# A nanobody against a Streptomyces DUF4352 protein

A loop phenylalanine, cradled by hydrophobic nanobody side chains, marked the binding site on the target, a DUF4352 domain-containing protein from Streptomyces. All structures and binding outcomes here came from prediction, not experiment.

Target sequence: MRYRTATTALATLLLTAGCSSNGSSSADPEQAKPRAAAEDKPSPTASKPQQPTKLGVTWRWKNDEDPEFGDLAGSITAISYKQPISGVYPPDQPGEEWGRLMVKMCVTKGDVNVSQFPWHVAYDDGTRIEVTGNSGGDFPRPEFPMDATVKPGDCARGGIMFPVPKGERPDRVVYEPEGADAAEWKVPAKG

Starting nanobody: EVQLVESGGGLVRAGGSLRLSCAASLRTSIRNITLMGWFRQDPGKEREFVAAIIERVNHKSYPDSVKGRFTISKDNARNAVYLQMNNLKPEDTAVYYCAVLVRRRGSFVTEFYWGQGTQVTVSS

Co-folded model of the target and the binder:
């Protein structure tokens, strides 16, 4: 017979197998999802408690990759919630009363700014109530700052006033700066 | 970085009106901004909150001292915030500061950034 095909056949098989593995590698480039995740995601610098947690539970946090401010660390606690608050001129809208959230934010590393504005109260029906921006006057002391810097080893502790519907306690209190996952504390049905 | 430029201050008689403007730089295009607003400071006093928009819910907050007289508004296309001040009183005399409260990237910490301030003077 004509040609000695043995060698040629064997080489062809090997090549076929090679192509197969090449093609399927598939791999890869990117199984990948395209690109990097957005840099602006909250860093896992500290574990938040499972949501919502009990009033008085302290959440510790850390941010050690902020190029502008350096290493920062501290804690956040929603201490207590009381409603109604008496002895103070009522909120503007009829049918509202004051609820008071006592919070504490402590710093262990870096200088940290604190504010009332990232805080709100929330109801089961999706209603959220923001701070009013009122301060001073007949509001109970201490008040949590609108804007203050807290140094390492120090804390800011004070009340935040919310204009809430009379007799309707919020489900939870929430710390939620824009773009971050919320930290939440459950408000007991009775205080 | 956040950069804020205020304008619209000046001298006005009691009962008059002014409109303050604040333009944020393009690099501050609304990400991680918790609040945009206005504060004011009298000579010798602490800085006082005047008005803000809570960005997440587009909620406008005012203390009782200005409620009903001042209105904050926002123009997303211009990346700007405005303060309309009506029925001005001598006690409204202050330096008015534009402010944004920003969440630091990758954290739960916030920080205020401030403009240079614009003087509002209300004469009797």
């Amino acid at each position: 017979m004509r040609y000695r095909t043995a060698t040629t056949a064997l080489a062809t098989l090997l090549l076929t197998a090679g192509c197969s593995s090449n093609g399927s590698s598939s791999a890869d480039p990117e199984q990948a999802k395209p690109r990097a995740a957005a840099e602006d995601k909250p860093s896992p610098t500290a574990s938040k408690p499972q949501q919502p947690t009990k009033l008085g539970v302290t959440w510790r946090w850390k941010n050690d990759e902020d190029p502008e401010f350096g290493d920062l660390a501290g804690s956040i606690t929603a201490i207590s919630y009381k409603q109604p608050i008496s002895g103070v001129y009522p909120p503007d809208q009829p049918g509202e009363e004051w609820g008071r959230l006592m919070v504490k934010m402590c710093v262990t590393k870096g200088d940290v700014n604190v504010s009332q504005f990232p805080w709100h109260v929330a109801y089961d029906d999706g209603t959220r109530i923001e701070v009013t921006g009122n301060s001073g006057g007949d509001f109970p002391r201490p008040e949590f700052p609108m804007d203050a810097t807290v140094k390492p080893g120090d804390c800011a502790r004070g009340g935040i006033m919310f204009p809430v519907p009379k007799g309707e306690r919020p489900d939870r209190v929430v710390y939620e700066p824009e773009g971050a996952d919320a930290a939440e504390w459950k408000v007991p049905a009775k205080g | 970085e956040v950069q804020l430029v205020e304008s619209g201050g000046g001298l006005v008689r009691a009962g008059g009106s002014l409109r303050l403007s604040c333009a944020a730089s393009l690099r501050t295009s609304i990400r991680n901004i918790t609040l945009m607003g206005w504060f004011r400071q009298d000579p010798g006093k602490e800085r006082e909150f005047v008005a803000a928009i809570i960005e997440r819910v587009n909620h406008k907050s005012y203390p009782d001292s200005v409620k009903g007289r001042f209105t904050i508004s926002k123009d997303n296309a211009r990346n700007a915030v405005y303060l309309q001040m009506n029925n001005l009183k001598p006690e409204d005399t202050a330096v008015y500061y534009c402010a944004v409260l920003v969440r630091r990237r990758g954290s739960f910490v916030t920080e205020f950034y401030w403009g240079q301030g614009t003087q509002v003077t209300v004469s009797s």

That phenylalanine, target F117, touched binder L35, F49 and F112. Binder CDR2 faced acidic target E130 and E176, while CDR3 reached target W61, F69 and Y175. Numbering is sequential along each chain, not an antibody scheme. Mutations always refer to the binder, and each design was built on and compared with the baseline, the best design so far.

## T34A, S61A and F108Y

With T34A, S61A and F108Y, predicted affinity fell. The alanines removed hydroxyls from CDR1 and CDR2, and with them hydrogen bonds to the backbone of target E178 and V131. In CDR3, Y108 met target W59 and W61 but lost its predecessor's backbone bond to target Y175. Any of these losses could have mattered.

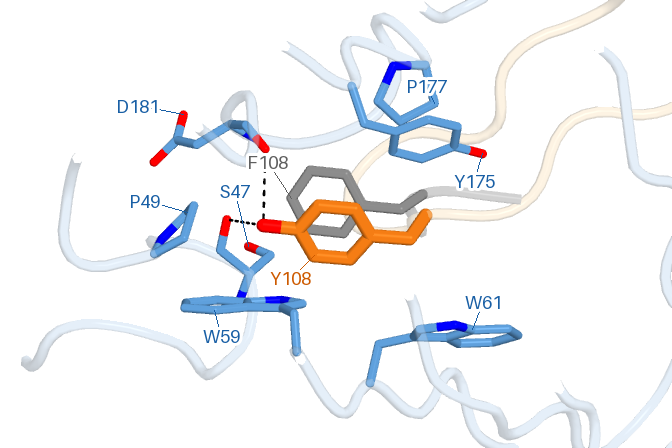
F108Y near target W59, W61 and Y175, with the old side chain gray, the new orange and target residues blue. Dashes in these pictures mark polar contacts in a single prediction; some don't hold up in repeat predictions, and the text doesn't count them.

## F108T and T110S

F108T with T110S seemed to hurt predicted binding badly. No reliable pose emerged. Binder F108 had rested against target Y175 and A180, and T110 against target P177, so smaller, more polar replacements may have supplied too little hydrophobic surface.

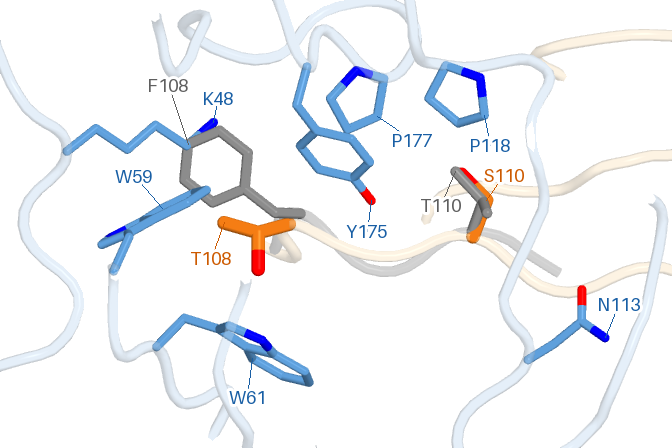
F108T and T110S near target Y175 and P177.

## H59R, R104F and E111M

H59R, R104F and E111M probably made a much worse binder, by prediction. The nanobody shifted, and R59 in CDR2 only grazed target E130, where histidine had packed. In CDR3, F104 traded target L72 for E68, while both it and M111 touched target F69. The added hydrophobic contact evidently did not suffice.

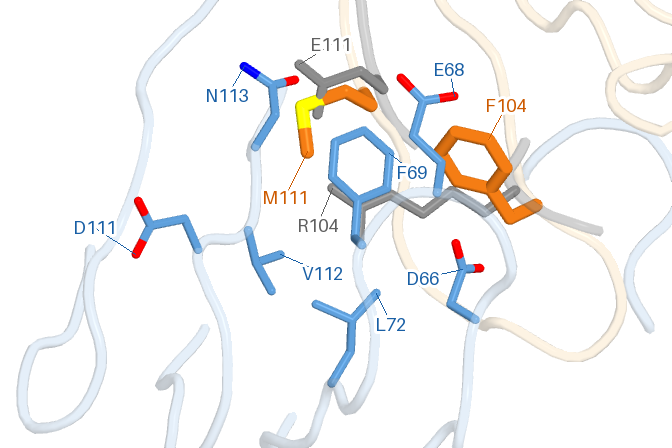
R104F and E111M near target E68, F69 and N113.

## R103K and F112Y

For R103K with F112Y, computed binding was far weaker. The complex could not be placed with confidence. Binder R103 had bonded to target D40 and the E178 backbone while lying along P177, G179 and A180. Lysine keeps the charge but lacks arginine's flat, multiply donating head, a possible cause, although F112Y changed too.

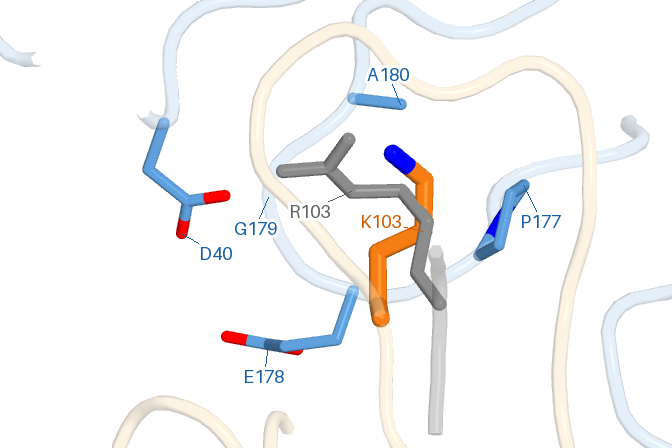
R103K, overlaid on the earlier pose, near target D40 and E178.

## F108I and F112Y

With F108I and F112Y, predicted affinity rose. Binder I108 nestled against target W59, W61 and Y175 and kept the backbone bond to Y175. Binder Y112 left target F117 but stayed on D147, adding hydrogen bonds to target S115 and the M146 backbone, as its new hydroxyl allowed. Both mutations entered the baseline. Since F112Y was tolerated here, R103K became the likelier cause of the previous loss.

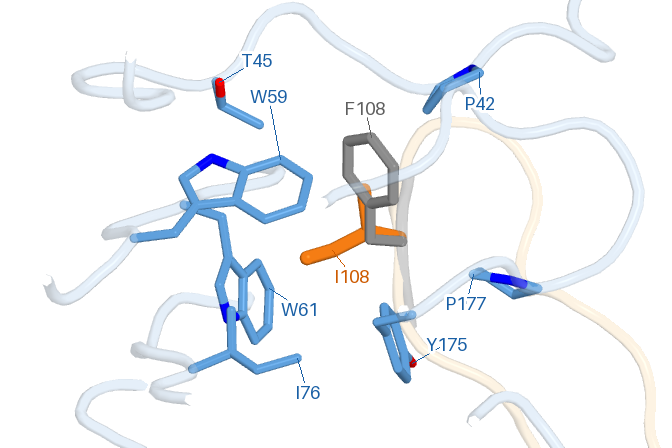
F108I near target W59, W61 and Y175, with the old binder overlaid on the new pose.

## I54V, G106R and Y113F

I54V, G106R and Y113F appeared very damaging to modelled binding. No dependable pose was found. Binder I54 had touched target E130, G106 had made a backbone bond to target N63, and Y113 had no stable partner. Replacing flexible glycine may have strained CDR3.

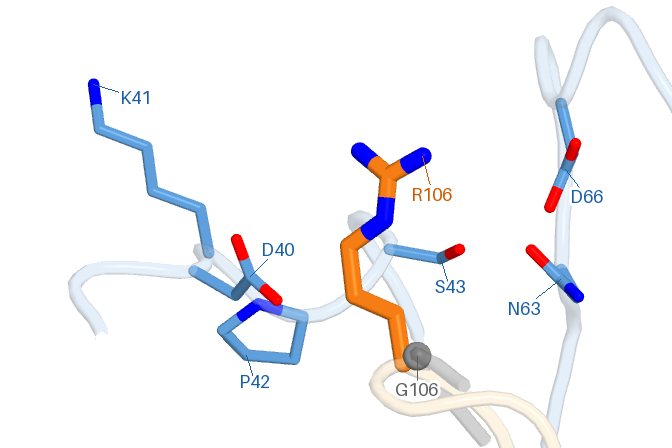
G106R near target N63 and D66.

## T34D, S61E and T110Q

T34D, S61E and T110Q gave what was expected to be a far poorer binder. Its placement was uncertain. Binder T34 and S61 had bonded to the backbone of target E178 and V131, whereas T110 had only brushed the surface. New carboxylates near target E178 and E130 may have been repelled.

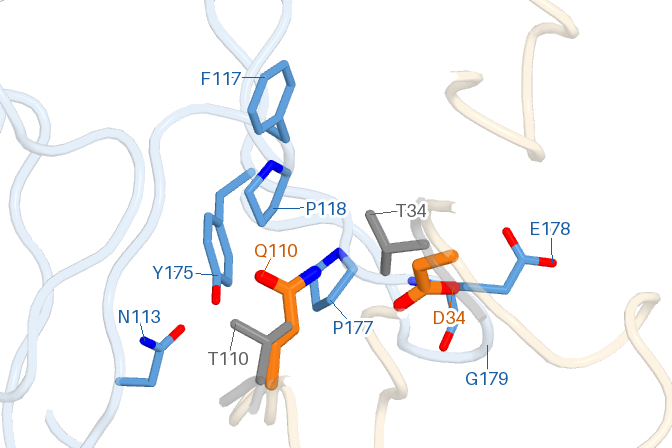
T110Q and T34D, overlaid on the earlier pose, near target P118, P177 and E178.

## L35A and Y112F

Computed binding weakened with L35A and Y112F. Binder A35 in CDR1 still touched target F117, with a smaller side chain. Binder F112 returned to target F117 but lost the bonds to S115 and M146. This supported a role for the hydroxyl without isolating it.

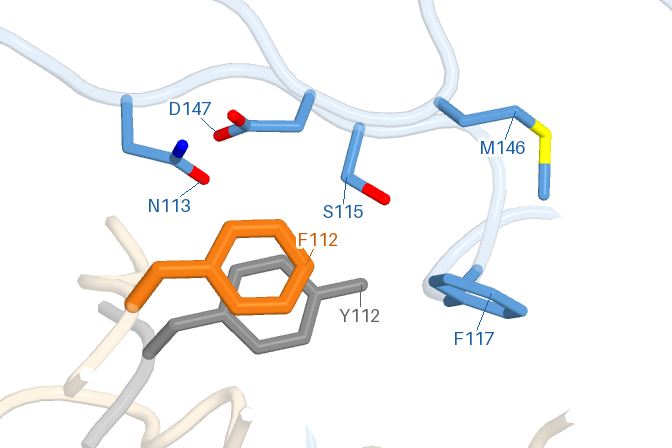
Y112F near target S115, F117 and M146.

## S61Y, R103D and R104W

S61Y, R103D and R104W lowered predicted affinity sharply. In a shifted pose, binder Y61 exchanged the bond to target V131 for one to E130, and W104 bonded to target D66 instead of the D111 backbone. Binder D103 lost target D40, G179 and A180 and sat against E178, plausibly a poor place for another acid.

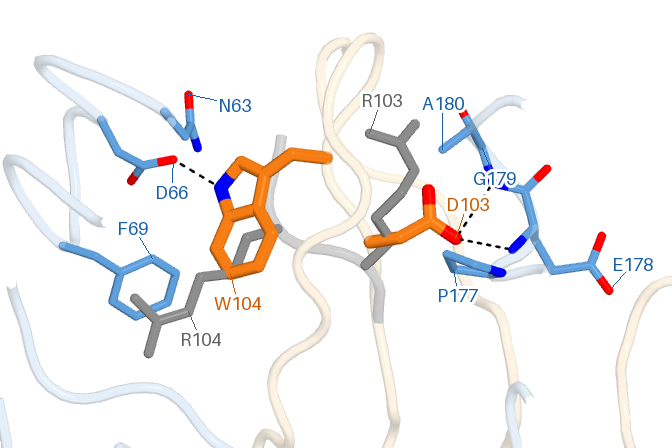
R103D and R104W near target D66, F69 and E178.

## R103I, Y112F and Y113W

R103I, Y112F and Y113W seemed to cost a great deal of predicted binding. Binder I103 touched target P177 and E178, but its hydrocarbon side chain could not replace arginine's hydrogen bonds. Binder F112 again lost the bonds to target S115 and M146, and W113 found no lasting partner. The pose moved, separating binder T34 from target P118 and E178.

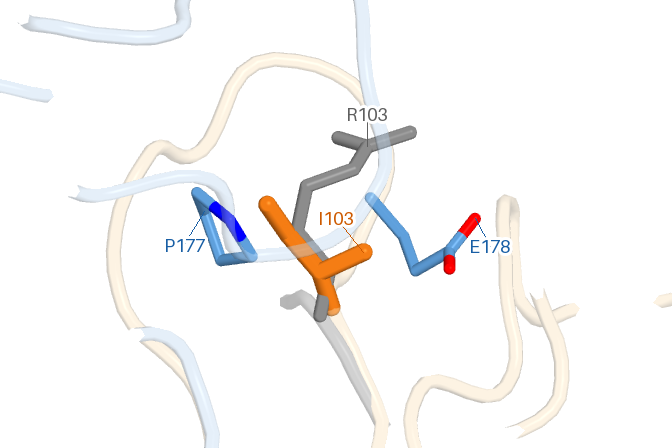
R103I near target P177 and E178, with the old binder overlaid on the new pose.

## G106M and T110Q

G106M with T110Q was predicted to be a much worse binder. Binder M106 lost glycine's backbone bond to target N63, although Q110 packed more fully on target P118 and P177. As with G106R, a side chain here may have disturbed the loop, but neither substitution was tested alone.

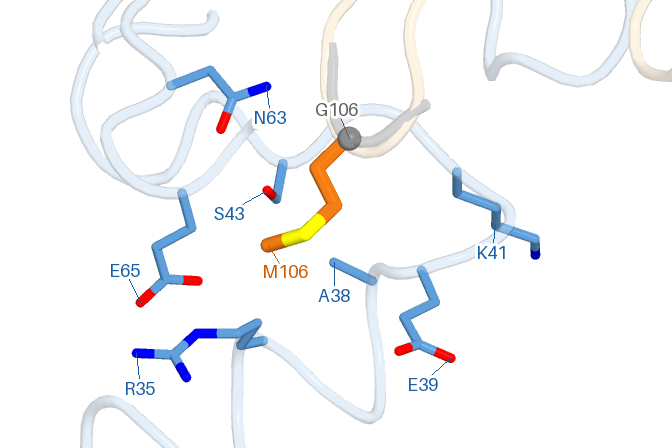
G106M near target N63 and E65.

## R103I and R104Y

Modelled binding was far weaker for R103I with R104Y. Binder I103 again lacked arginine's hydrogen bonds, and Y104 left target F69, L72 and D111 for P67 and E68. The nanobody shifted and its T34 disengaged, as in the other R103I design, suggesting that R103 helped hold CDR1 in place.

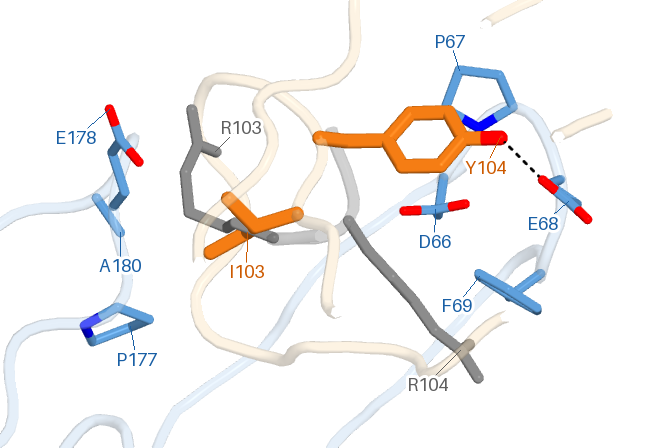
R103I and R104Y near target P67, E68 and E178.

## R56P, V57N and R105K

With R56P, V57N and R105K, predicted affinity dropped steeply. No convincing complex formed. Binder R56 had made a salt bridge with target E176, V57 had packed on target E130, and R105 had touched target A36, D40 and N63. Proline removed the charge and may also have distorted CDR2.

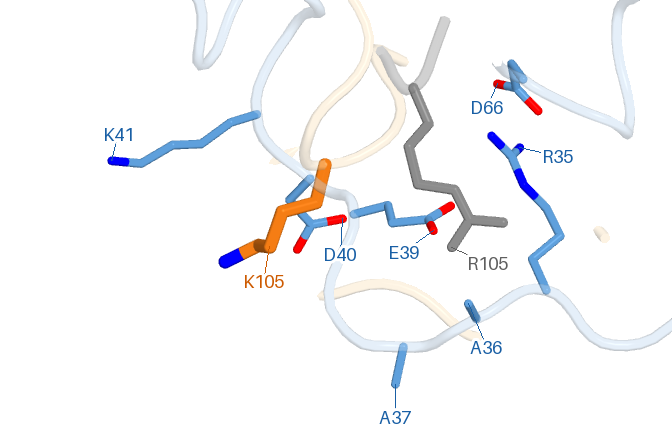
R105K, overlaid on the earlier pose, near target A36 and D40.

## S29F, R31H and Y112H

S29F, R31H and Y112H appeared to impair computed binding severely. The pose was unresolved. Neither CDR1 position had a persistent contact. Shorter histidine may have failed to reach the tyrosine's partners, target S115 and M146, though altered CDR1 folding was also possible.

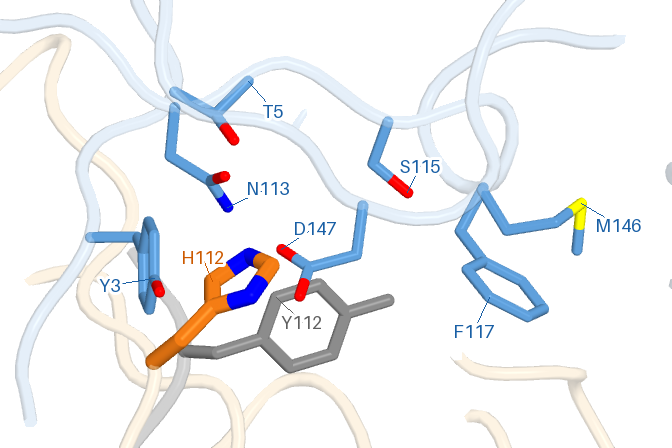
Y112H near target S115, M146 and D147.

## I30L and E111I

I30L with E111I was likely a far worse binder in the prediction. Binder position 30 stayed out of steady contact, while I111 packed on target F69, where glutamate had merely skimmed target N113. The pose shifted and binder T34 left target P118, but the contacts did not explain so large a loss.

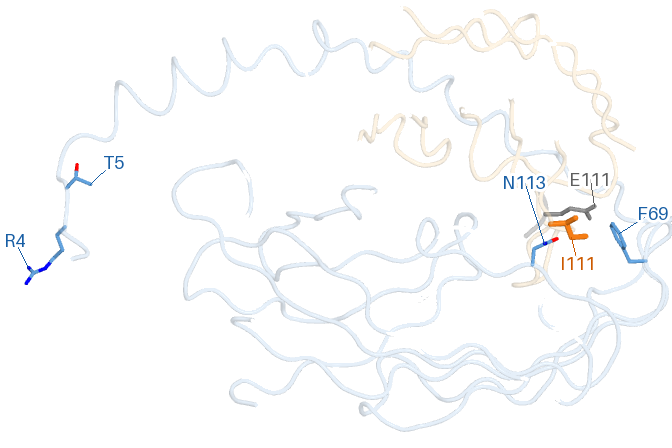
E111I near target F69 and N113.

## R31E, L101Y and E111D

Computed binding was much weaker with R31E, L101Y and E111D. No trustworthy pose remained. Of the original residues, only binder L101 had made firm contact, with target P118. Tyrosine may have crowded that spot, and R31E made the binder more negative against an acidic site.

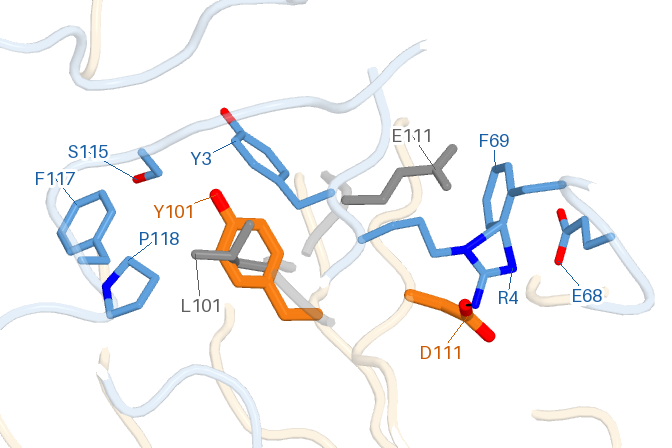
L101Y and E111D near target F69, F117 and P118.

## R104L, S107G and E111R

R104L, S107G and E111R raised predicted affinity. In a shifted pose, binder L104 kept contact with target F69, and G107 replaced packing on target N63 with a backbone bond. Binder R111 packed on target F69, bonded to N113 and took over R104's bond to the target D111 backbone. Arginine plausibly suited this acidic neighbourhood by combining packing with hydrogen-bond donation. All three mutations joined the baseline, their separate contributions unknown.

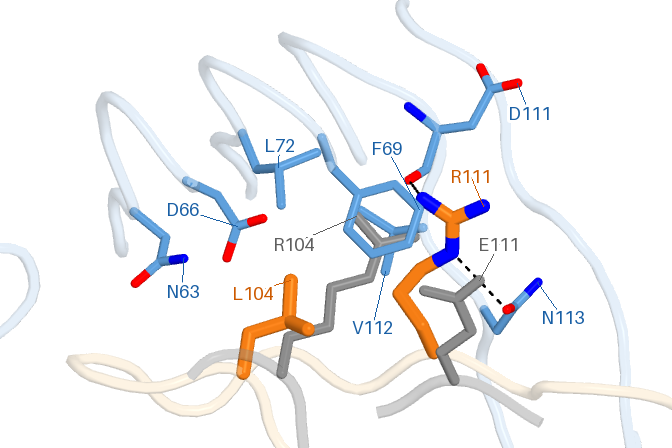
R104L and E111R near target F69, D111 and N113.

## N58G, I108P and Y112W

N58G, I108P and Y112W seemed to hurt predicted binding. Binder position 58 had no steady contact either way. Binder P108 retained target W59, W61 and the backbone bond to Y175, but no longer packed on Y175. Binder W112 gained target F117 while losing the bonds to S115 and M146, which its extra bulk may not have repaid.

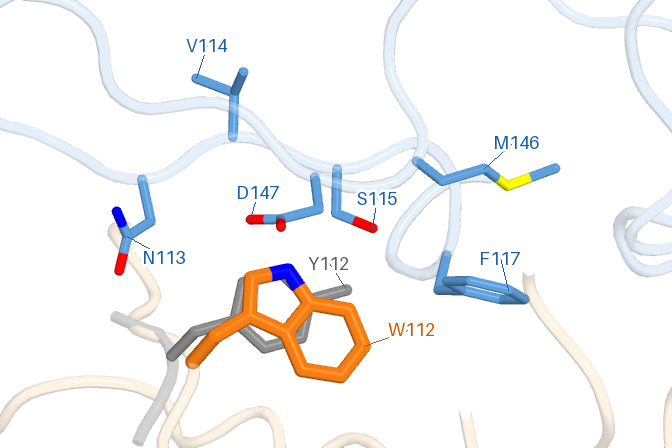
Y112W near target S115, F117 and M146.

## What the predictions favored

The best design carried R104L, S107G, F108I, E111R and F112Y, all in CDR3. It had a confidently modelled interface and was predicted to bind far better than the start.

Final nanobody: EVQLVESGGGLVRAGGSLRLSCAASLRTSIRNITLMGWFRQDPGKEREFVAAIIERVNHKSYPDSVKGRFTISKDNARNAVYLQMNNLKPEDTAVYYCAVLVRLRGGIVTRYYWGQGTQVTVSS

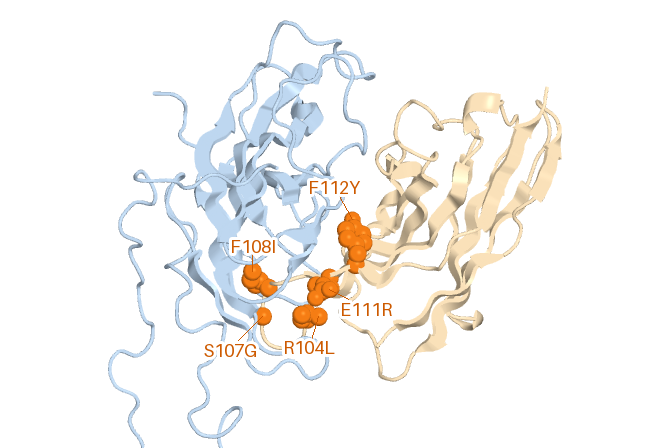
The final complex, with the target pale blue, the binder pale orange and changed side chains as orange spheres.

Most positions changed only alongside others, so individual preferences remained inferences. The predictions favored hydrophobic binder residues on the target's aromatics: L35, F49 and I54 around target F117, I108 against target W59, W61 and Y175, and L104 on target F69.

Elsewhere they favored hydrogen-bond donors. Binder Y112 reached target S115 and M146, and the small hydroxyl side chains of T34 and S61 met target backbone. Arginine suited the acidic surroundings, with binder R56 at target E130 and E176, R103 along target P177 to A180, and R111 at target D111 and N113. Glycine was favored at binder 106 and 107, beside target N63.

The predictions disfavored designs that replaced binder R103 or Y112, put aromatics at 104 or bulk at 106, or added acids at 34 and 61.